# Mutating the interface of a nanobody against a bacterial acylphosphatase

Target acylphosphatase: MAADRAATHLILHGRVQGVFYRDWTVETARGLGLTGWVRNLPNGTVEAQLEGDEGAVAQMIEEMRDGPPRASVDRIERRDTEPQGFDSFARR

Starting nanobody (VHH): QVQLQESGGGLEQAGDSLRLSCAASGLTFIPPKMGWFRQAPGKEREFVAYIRSSDGSTYYTNSVKGRFTISRDNAKNTVYLQMNSLKPEDTAVYYCARFLGEGDDVSESRVLYWGQGTQVTVSS

This is the structural model for those sequences.
Amino acid sequence: MAADRAATHLILHGRVQGVFYRDWTVETARGLGLTGWVRNLPNGTVEAQLEGDEGAVAQMIEEMRDGPPRASVDRIERRDTEPQGFDSFARR
Amino acid sequence: QVQLQESGGGLEQAGDSLRLSCAASGLTFIPPKMGWFRQAPGKEREFVAYIRSSDGSTYYTNSVKGRFTISRDNAKNTVYLQMNSLKPEDTAVYYCARFLGEGDDVSESRVLYWGQGTQVTVSS
């Protein structure tokens, strides 16, 4: 039995840089058993790729709407993708 | 909306013991590092102890080593601070803290969430 892996690409808008968003994302994604990555983009947004159990991906996205205490997330752009098979979750 | 609620504070005599509890709600996973800080009147808030979930390792500020023990009950999402051999200098508001990450840093700058605080007063 192969588990379904969901894969989702996100762009997060708002006050999301300089507020520990990437470190918080790494910790939270790992805590939910997800793989992928997160990075800052030059335009002030945060980009992430989430892969893993469909329910865990959905939960992670809900967590990311709040983010760490100092963050203010205005909008999340979501696009489902094909899984790339990451074996960890890391900052880029 | 993680919330931390301390309890167990009170008035004690020097040499007595007291156990503080910190109940966490709103958690989606076991936090990698939890800890305690304290703030005495007129002083800056200072680190007391932390515990890591990954290996159960603990770390204490020097003034409490051998007297205080931090522990956790993951099933109850609760962290404890057992304070033995209390001294008047332990008088402070004690704050539960949920750190970001599980590094060795004990700075307030790595704290994501704070509790409301519980008063501990130790008379001589």
């Amino acid at each position: 039995m192969a588990a379904d892996r969901a894969a989702t690409h996100l762009i997060l808008h708002g006050r999301v840089q300089g507020v520990f968003y990437r470190d918080w994302t790494v910790e939270t994604a790992r805590g939910l058993g997800l793989t992928g990555w997160v990075r800052n983009l030059p335009n002030g947004t945060v980009e992430a790729q989430l892969e893993g159990d469909e329910g865990a991906v959905a939960q992670m996205i809900e967590e990311m709407r709040d983010g760490p205490p100092r963050a203010s997330v205005d909008r999340i752009e979501r696009r489902d993708t094909e899984p790339q098979g990451f074996d960890s979750f890391a900052r880029r | 909306q993680v919330q931390l609620q301390e309890s167990g504070g009170g008035l004690e005599q020097a040499g007595d013991s007291l156990r503080l509890s910190c109940a966490a709600s709103g958690l989606t996973f076991i936090p990698p590092k939890m800890g305690w800080f304290r703030q005495a009147p007129g002083k800056e808030r200072e680190f007391v102890a932390y515990i890591r979930s990954s290996d159960g390792s603990t770390y204490y500020t020097n003034s409490v080593k051998g007297r205080f023990t931090i522990s956790r009950d993951n099933a109850k999402n609760t962290v404890y601070l057992q304070m033995n051999s209390l001294k008047p200098e332990d008088t402070a508001v004690y704050y539960c803290a949920r750190f970001l990450g599980e590094g060795d840093d004990v700075s307030e700058s790595r704290v994501l969430y704070w509790g409301q605080g519980t008063q501990v007063t130790v008379s001589s």

The site combined helical target residues (D23, W24, E27, T28, R30, G31, L32, Q59, E63) with loop residues (F20, G67, P68, P69), so it offered acidic side chains alongside aromatic rings and prolines. The binder engaged it through CDR1 and CDR3.

All structures and binding effects here were computed, and none was measured. Numbering runs sequentially along each chain and follows no antibody scheme. "The parent" means the best design at the time a mutation was made.

## Design 1: G101K/Y113M

Introducing G101K/Y113M was predicted to lower affinity sharply. In the parent's CDR3, the G101 backbone hydrogen-bonded to target E27, and Y113 rested on target P69. The variant could not be placed reliably on the target. Losing glycine may have distorted the loop, or methionine may have been a poor substitute for a ring against proline, but the effects could not be separated.

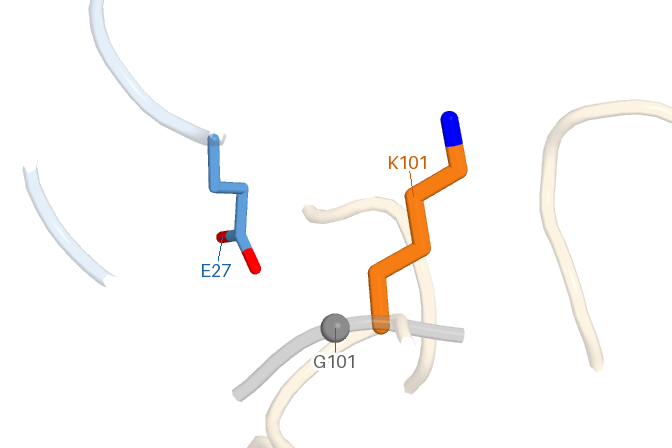
G101K overlaid on the parent's pose near target E27, with the old side chain gray, the new one orange and the target blue. Only one of the repeated predictions is pictured each time, with dashes for its possible hydrogen bonds; the text goes by what most predictions agree on, which may be fewer bonds.

## Design 2: T28Y/L100K

T28Y/L100K versus the parent: much weaker predicted binding. Binder T28 in CDR1 had touched target E63, while L100 in CDR3 lay against target F20, D23 and W24. No dependable pose emerged. A charge beside those aromatic rings could be costly, as could the bulk of tyrosine at position 28.

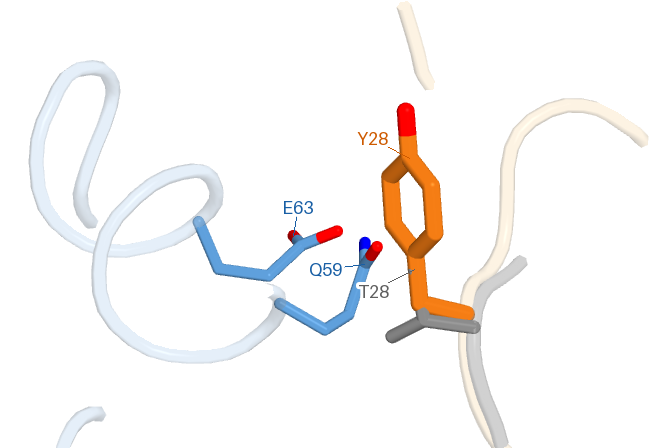
T28Y overlaid on the parent's pose, with target Q59 and E63.

## Design 3: P32N

The P32N variant was modelled as binding far less tightly than the parent. Binder P32 in CDR1 had sat against target E27, and with asparagine the binding mode became uncertain. Proline restricts the backbone, and this parent may have depended on that stiffness.

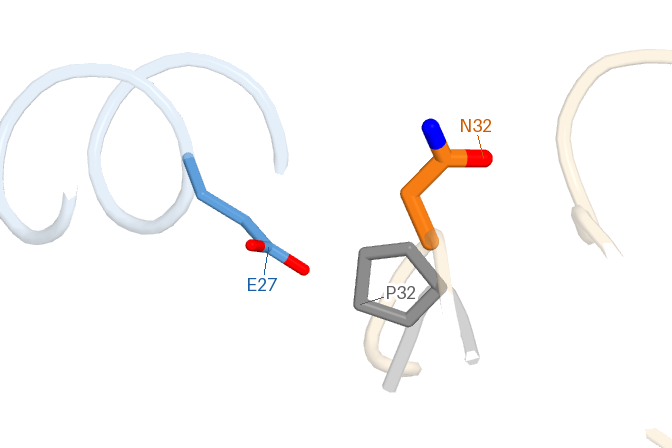
P32N beside target E27.

## Design 4: F29L/Y113N

Once F29L/Y113N was made, the binder was expected to grip much more loosely. Binder F29 had covered target E27, T28 and G31, and Y113 had met target P69. The variant had no trustworthy pose. Both mutations removed a broad aromatic surface, so either could have been responsible. The starting design remained the parent.

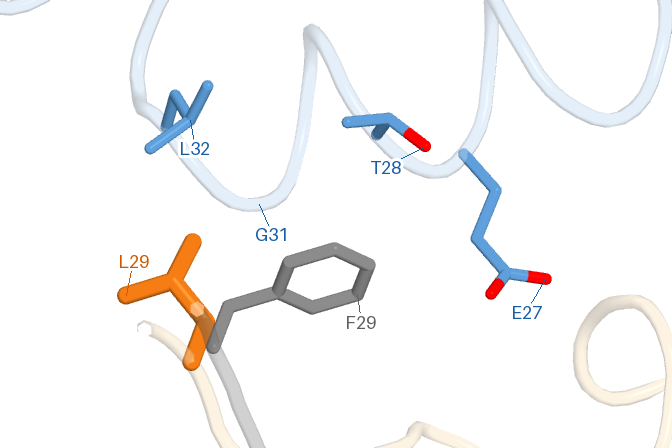
F29L overlaid on the parent's pose, with target E27, T28, G31 and L32.

## Design 5: T28V

The computed binding outlook for T28V was positive. The binder's threonine had contacted only target E63, whereas valine also reached target L32 and Q59. Swapping a hydroxyl for a methyl preserves the branched shape and probably suited the nearby leucine. The gain came despite the loss of a salt bridge between binder R110 and target D23. T28V was carried forward.

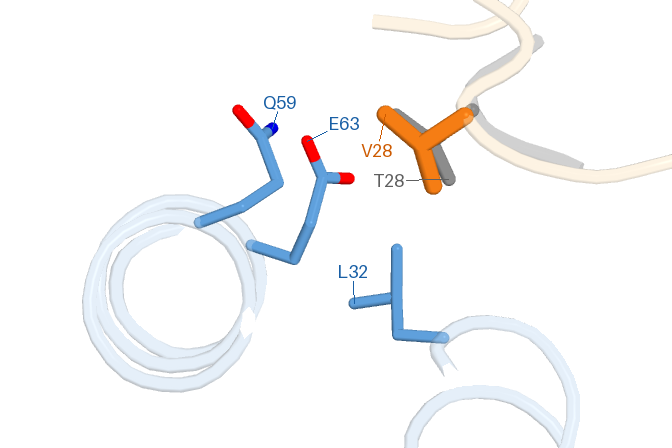
T28V with target L32, Q59 and E63.

## Design 6: L100F

The binder bearing L100F was predicted to stick far worse than the T28V parent. There, binder L100 lay against target F20, D23 and E27, and phenylalanine left no convincing pose. The larger, flatter side chain may not have fitted the loop as it then stood.

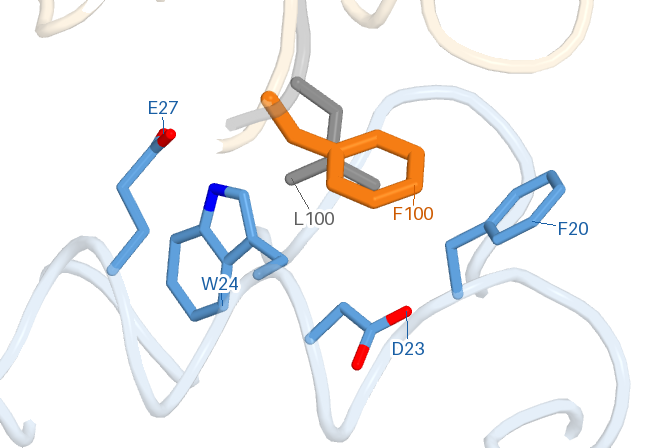
L100F with target F20, D23, W24 and E27.

## Design 7: L112F

Introducing L112F lowered predicted affinity. Binder L112 in CDR3 had only grazed target W24, E27, P68 and P69, while phenylalanine settled against target F20 and W24. That looked like reasonable aromatic packing, so the contacts did not explain the decline. The parent was unchanged.

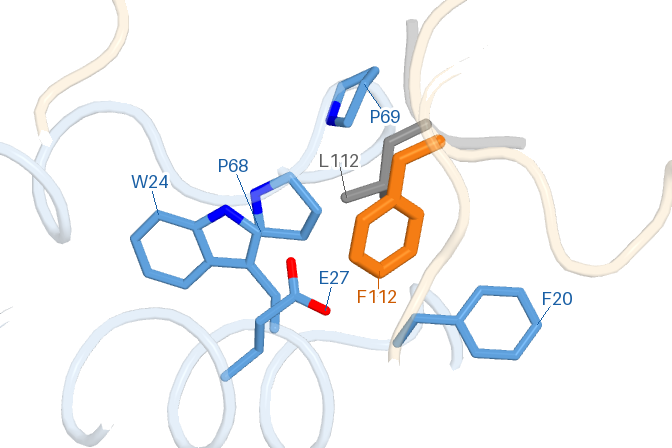
L112F with target F20, W24, E27, P68 and P69.

## Design 8: L100F/L112F

L100F/L112F versus the parent: stronger predicted binding. Binder F100 kept the leucine's contacts with target F20 and D23 but gave up E27. Binder F112 replaced glancing contacts with packing against target D23, W24 and E27, and binder Y113 gained a hydrogen bond to W24.

CDR1 shifted too. Binder F29 exchanged target E27 for L32, binder P32 picked up target G31, and binder V28 lost target L32 and E63.

Each mutation had hurt this same parent alone, so the benefit belonged to the pair. One reading is that F100 occupied target F20 and steered F112 to a better position along the helix. T28V/L100F/L112F became the parent.

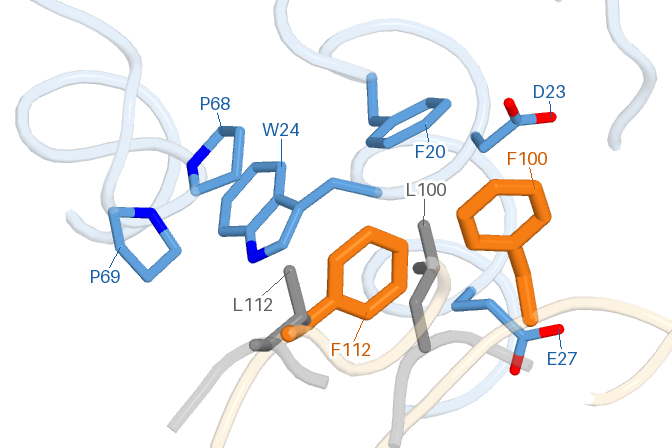
L100F/L112F with target F20, D23, W24, E27, P68 and P69.

## Design 9: R98P/S109T

The R98P/S109T variant was computed to bind far less tightly. In the parent's CDR3, R98 hydrogen-bonded to target T28 and S109 brushed target F20. No reliable complex was obtained. Proline cannot supply that hydrogen bond and might have bent the base of the loop, although a contribution from S109T could not be excluded.

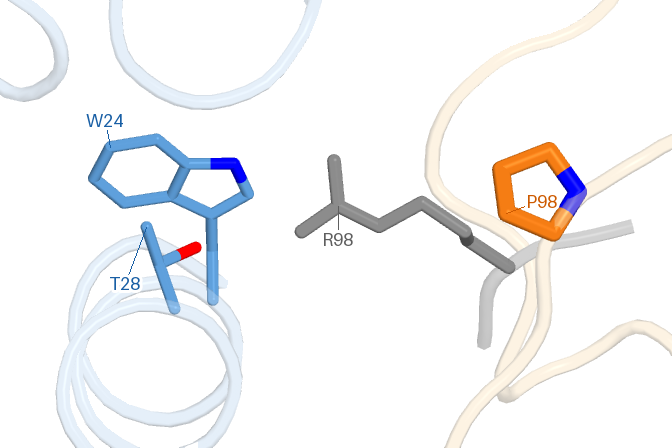
R98P with target W24 and T28.

## Design 10: F112N

With F112N in place, the expected grip was much looser. The binder's ring had spanned target D23, W24 and E27, and the variant could not be positioned with confidence. A small polar amide probably could not replace that packing surface.

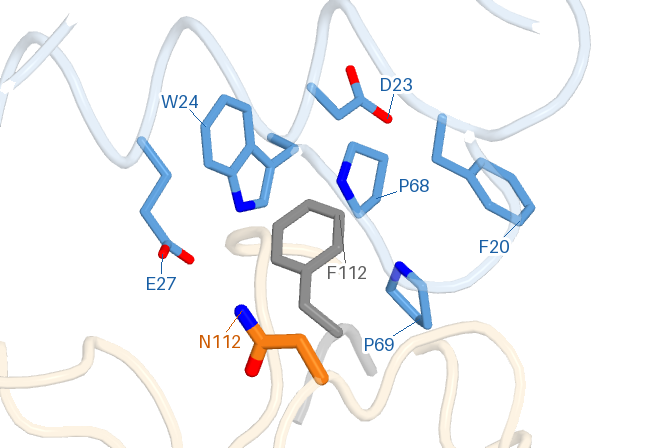
F112N with target F20, D23, W24, E27, P68 and P69.

## Design 11: F100V

The predicted binding outlook for F100V was strongly negative. Binder F100 had rested on target F20 and D23, and valine gave no settled pose. Being short and branched near the backbone, it may have failed to reach them.

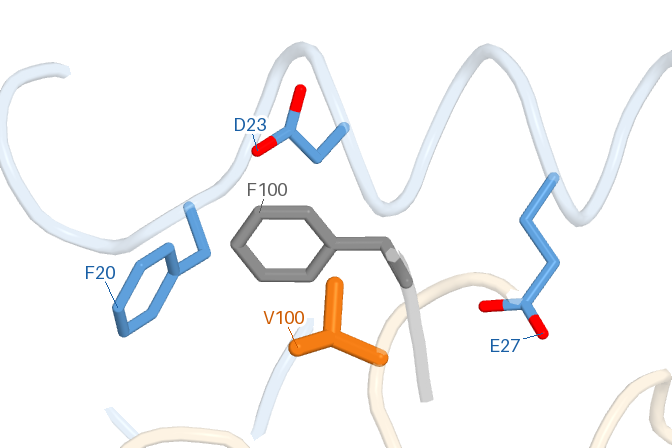
F100V with target F20, D23 and E27.

## Design 12: F99R/S109V

The binder bearing F99R/S109V was predicted to hold on far worse than the parent. In CDR3, F99 had only skimmed target E27, and S109 had skimmed target F20. The variant's pose was uncertain, and such light contacts did not account for so large a loss. F99 might have supported the loop itself, but neither mutation was tested alone.

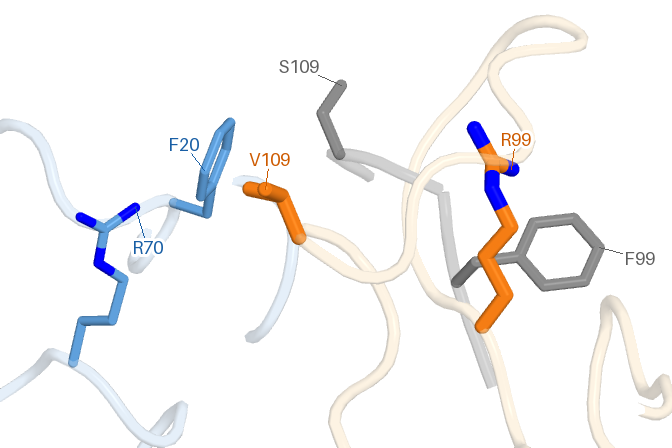
F99R/S109V with target F20 and R70.

## Design 13: F100W

Introducing F100W greatly reduced modelled affinity. The packing of binder F100 against target F20 and D23 gave way to an unresolved binding mode. Together with F100V, this suggested a narrow size preference in this parent, with tryptophan too bulky.

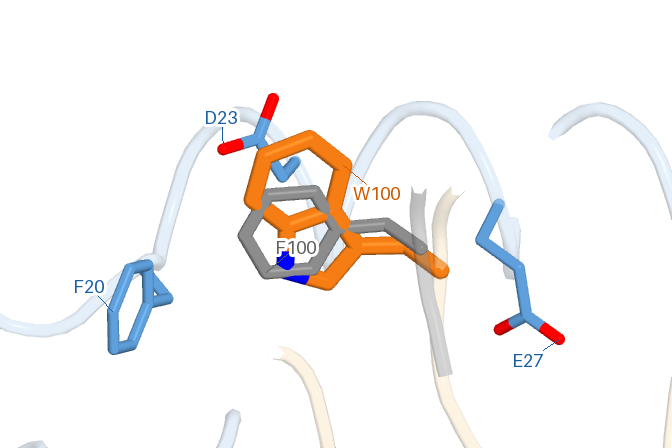
F100W with target F20, D23 and E27.

## Design 14: I30L/F100W

I30L/F100W versus the parent: far weaker, by prediction. Binder I30 in CDR1 had made only marginal contact with target G31, while F100 lay on target F20 and D23. Again there was no credible pose. F100W had been damaging alone, and I30L did not rescue it. Design 8 remained the parent.

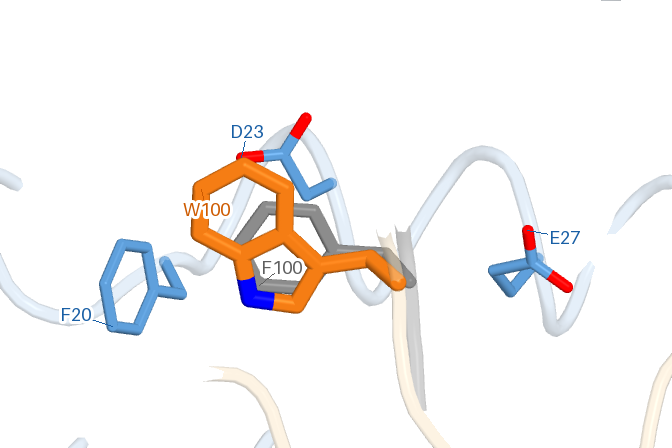
F100W overlaid on the parent's pose, with target F20, D23 and E27.

## Design 15: P32N

On this parent, the P32N variant was predicted to bind far more tightly. Proline had lain against target E27, R30 and G31. Asparagine kept the R30 contact and hydrogen-bonded to E27, a natural pairing of amide and carboxylate. The neighbouring binder K33 gained packing and a salt bridge with E27. Meanwhile, binder F29 lost target G31, and binder E102 came close to the like-charged E27.

The same mutation had been strongly unfavorable in Design 3. Perhaps the intervening mutations positioned CDR1 so that releasing the proline let N32 and K33 engage the target's glutamate. P32N was carried forward.

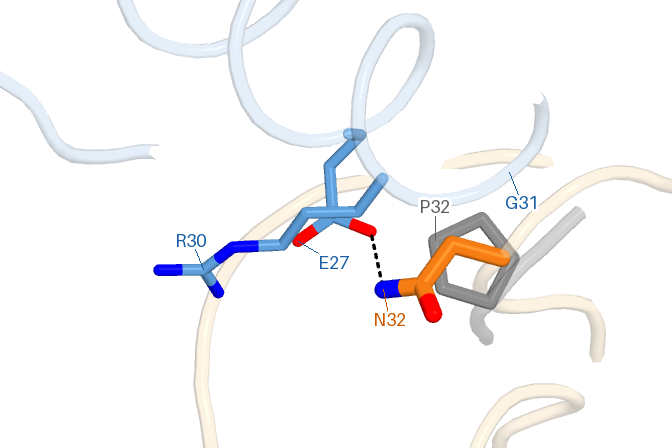
P32N with target E27, R30 and G31.

## Design 16: E102P

Once E102P was made, the binder was expected to grip far more loosely. Binder E102 in CDR3 had sat near target E27, so removing its charge might have relieved repulsion, yet the variant had no reliable pose. That contact did not explain the result. Proline may have forced an unsuitable backbone shape close to binder F100, and the mutation was dropped.

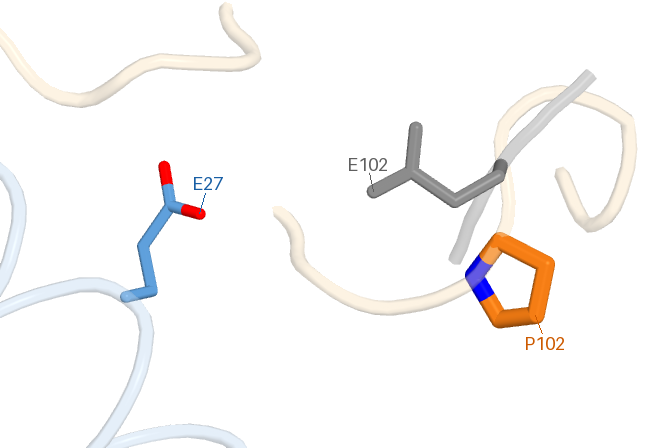
E102P beside target E27.

## The resulting binder: T28V/P32N/L100F/L112F

Design 15 was the best overall, with a confidently modelled interface and far better predicted binding than the start.

Its sequence: QVQLQESGGGLEQAGDSLRLSCAASGLVFIPNKMGWFRQAPGKEREFVAYIRSSDGSTYYTNSVKGRFTISRDNAKNTVYLQMNSLKPEDTAVYYCARFFGEGDDVSESRVFYWGQGTQVTVSS

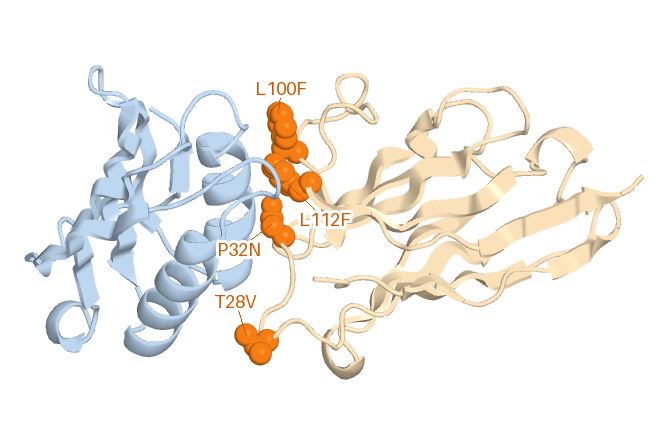
The whole final complex, with the target pale blue, the binder pale orange and the T28V/P32N/L100F/L112F side chains as orange spheres.

## What this target wants from a binder

The predictions favor an aromatic CDR3 face. In the final model, binder F100 covered target F20 and D23, and binder F112 covered target D23, W24 and P68. Binder Y113 lay against target W24 and P69, with hydrogen bonds to W24 and the G67 backbone. The phenylalanines at 100 and 112 were favored only as a pair.

In CDR1, the predictions favor a small nonpolar residue at 28, where valine ended up against target Q59, beside the retained F29 on target T28, L32 and E63. They also favor polar partners for target E27, namely a hydrogen bond from N32 and a salt bridge from K33, though N32 helped only with the other three mutations present.

They argue against valine or tryptophan at binder position 100, asparagine at 112 and proline at 102. Replacements of binder F29, R98, F99, G101, S109 and Y113 also fared badly, but only in double mutants, so the individual blame is uncertain. Above all, avoid treating a result on one parent as permanent: P32N, L100F and L112F each lowered predicted binding at first, and all belonged to the best design.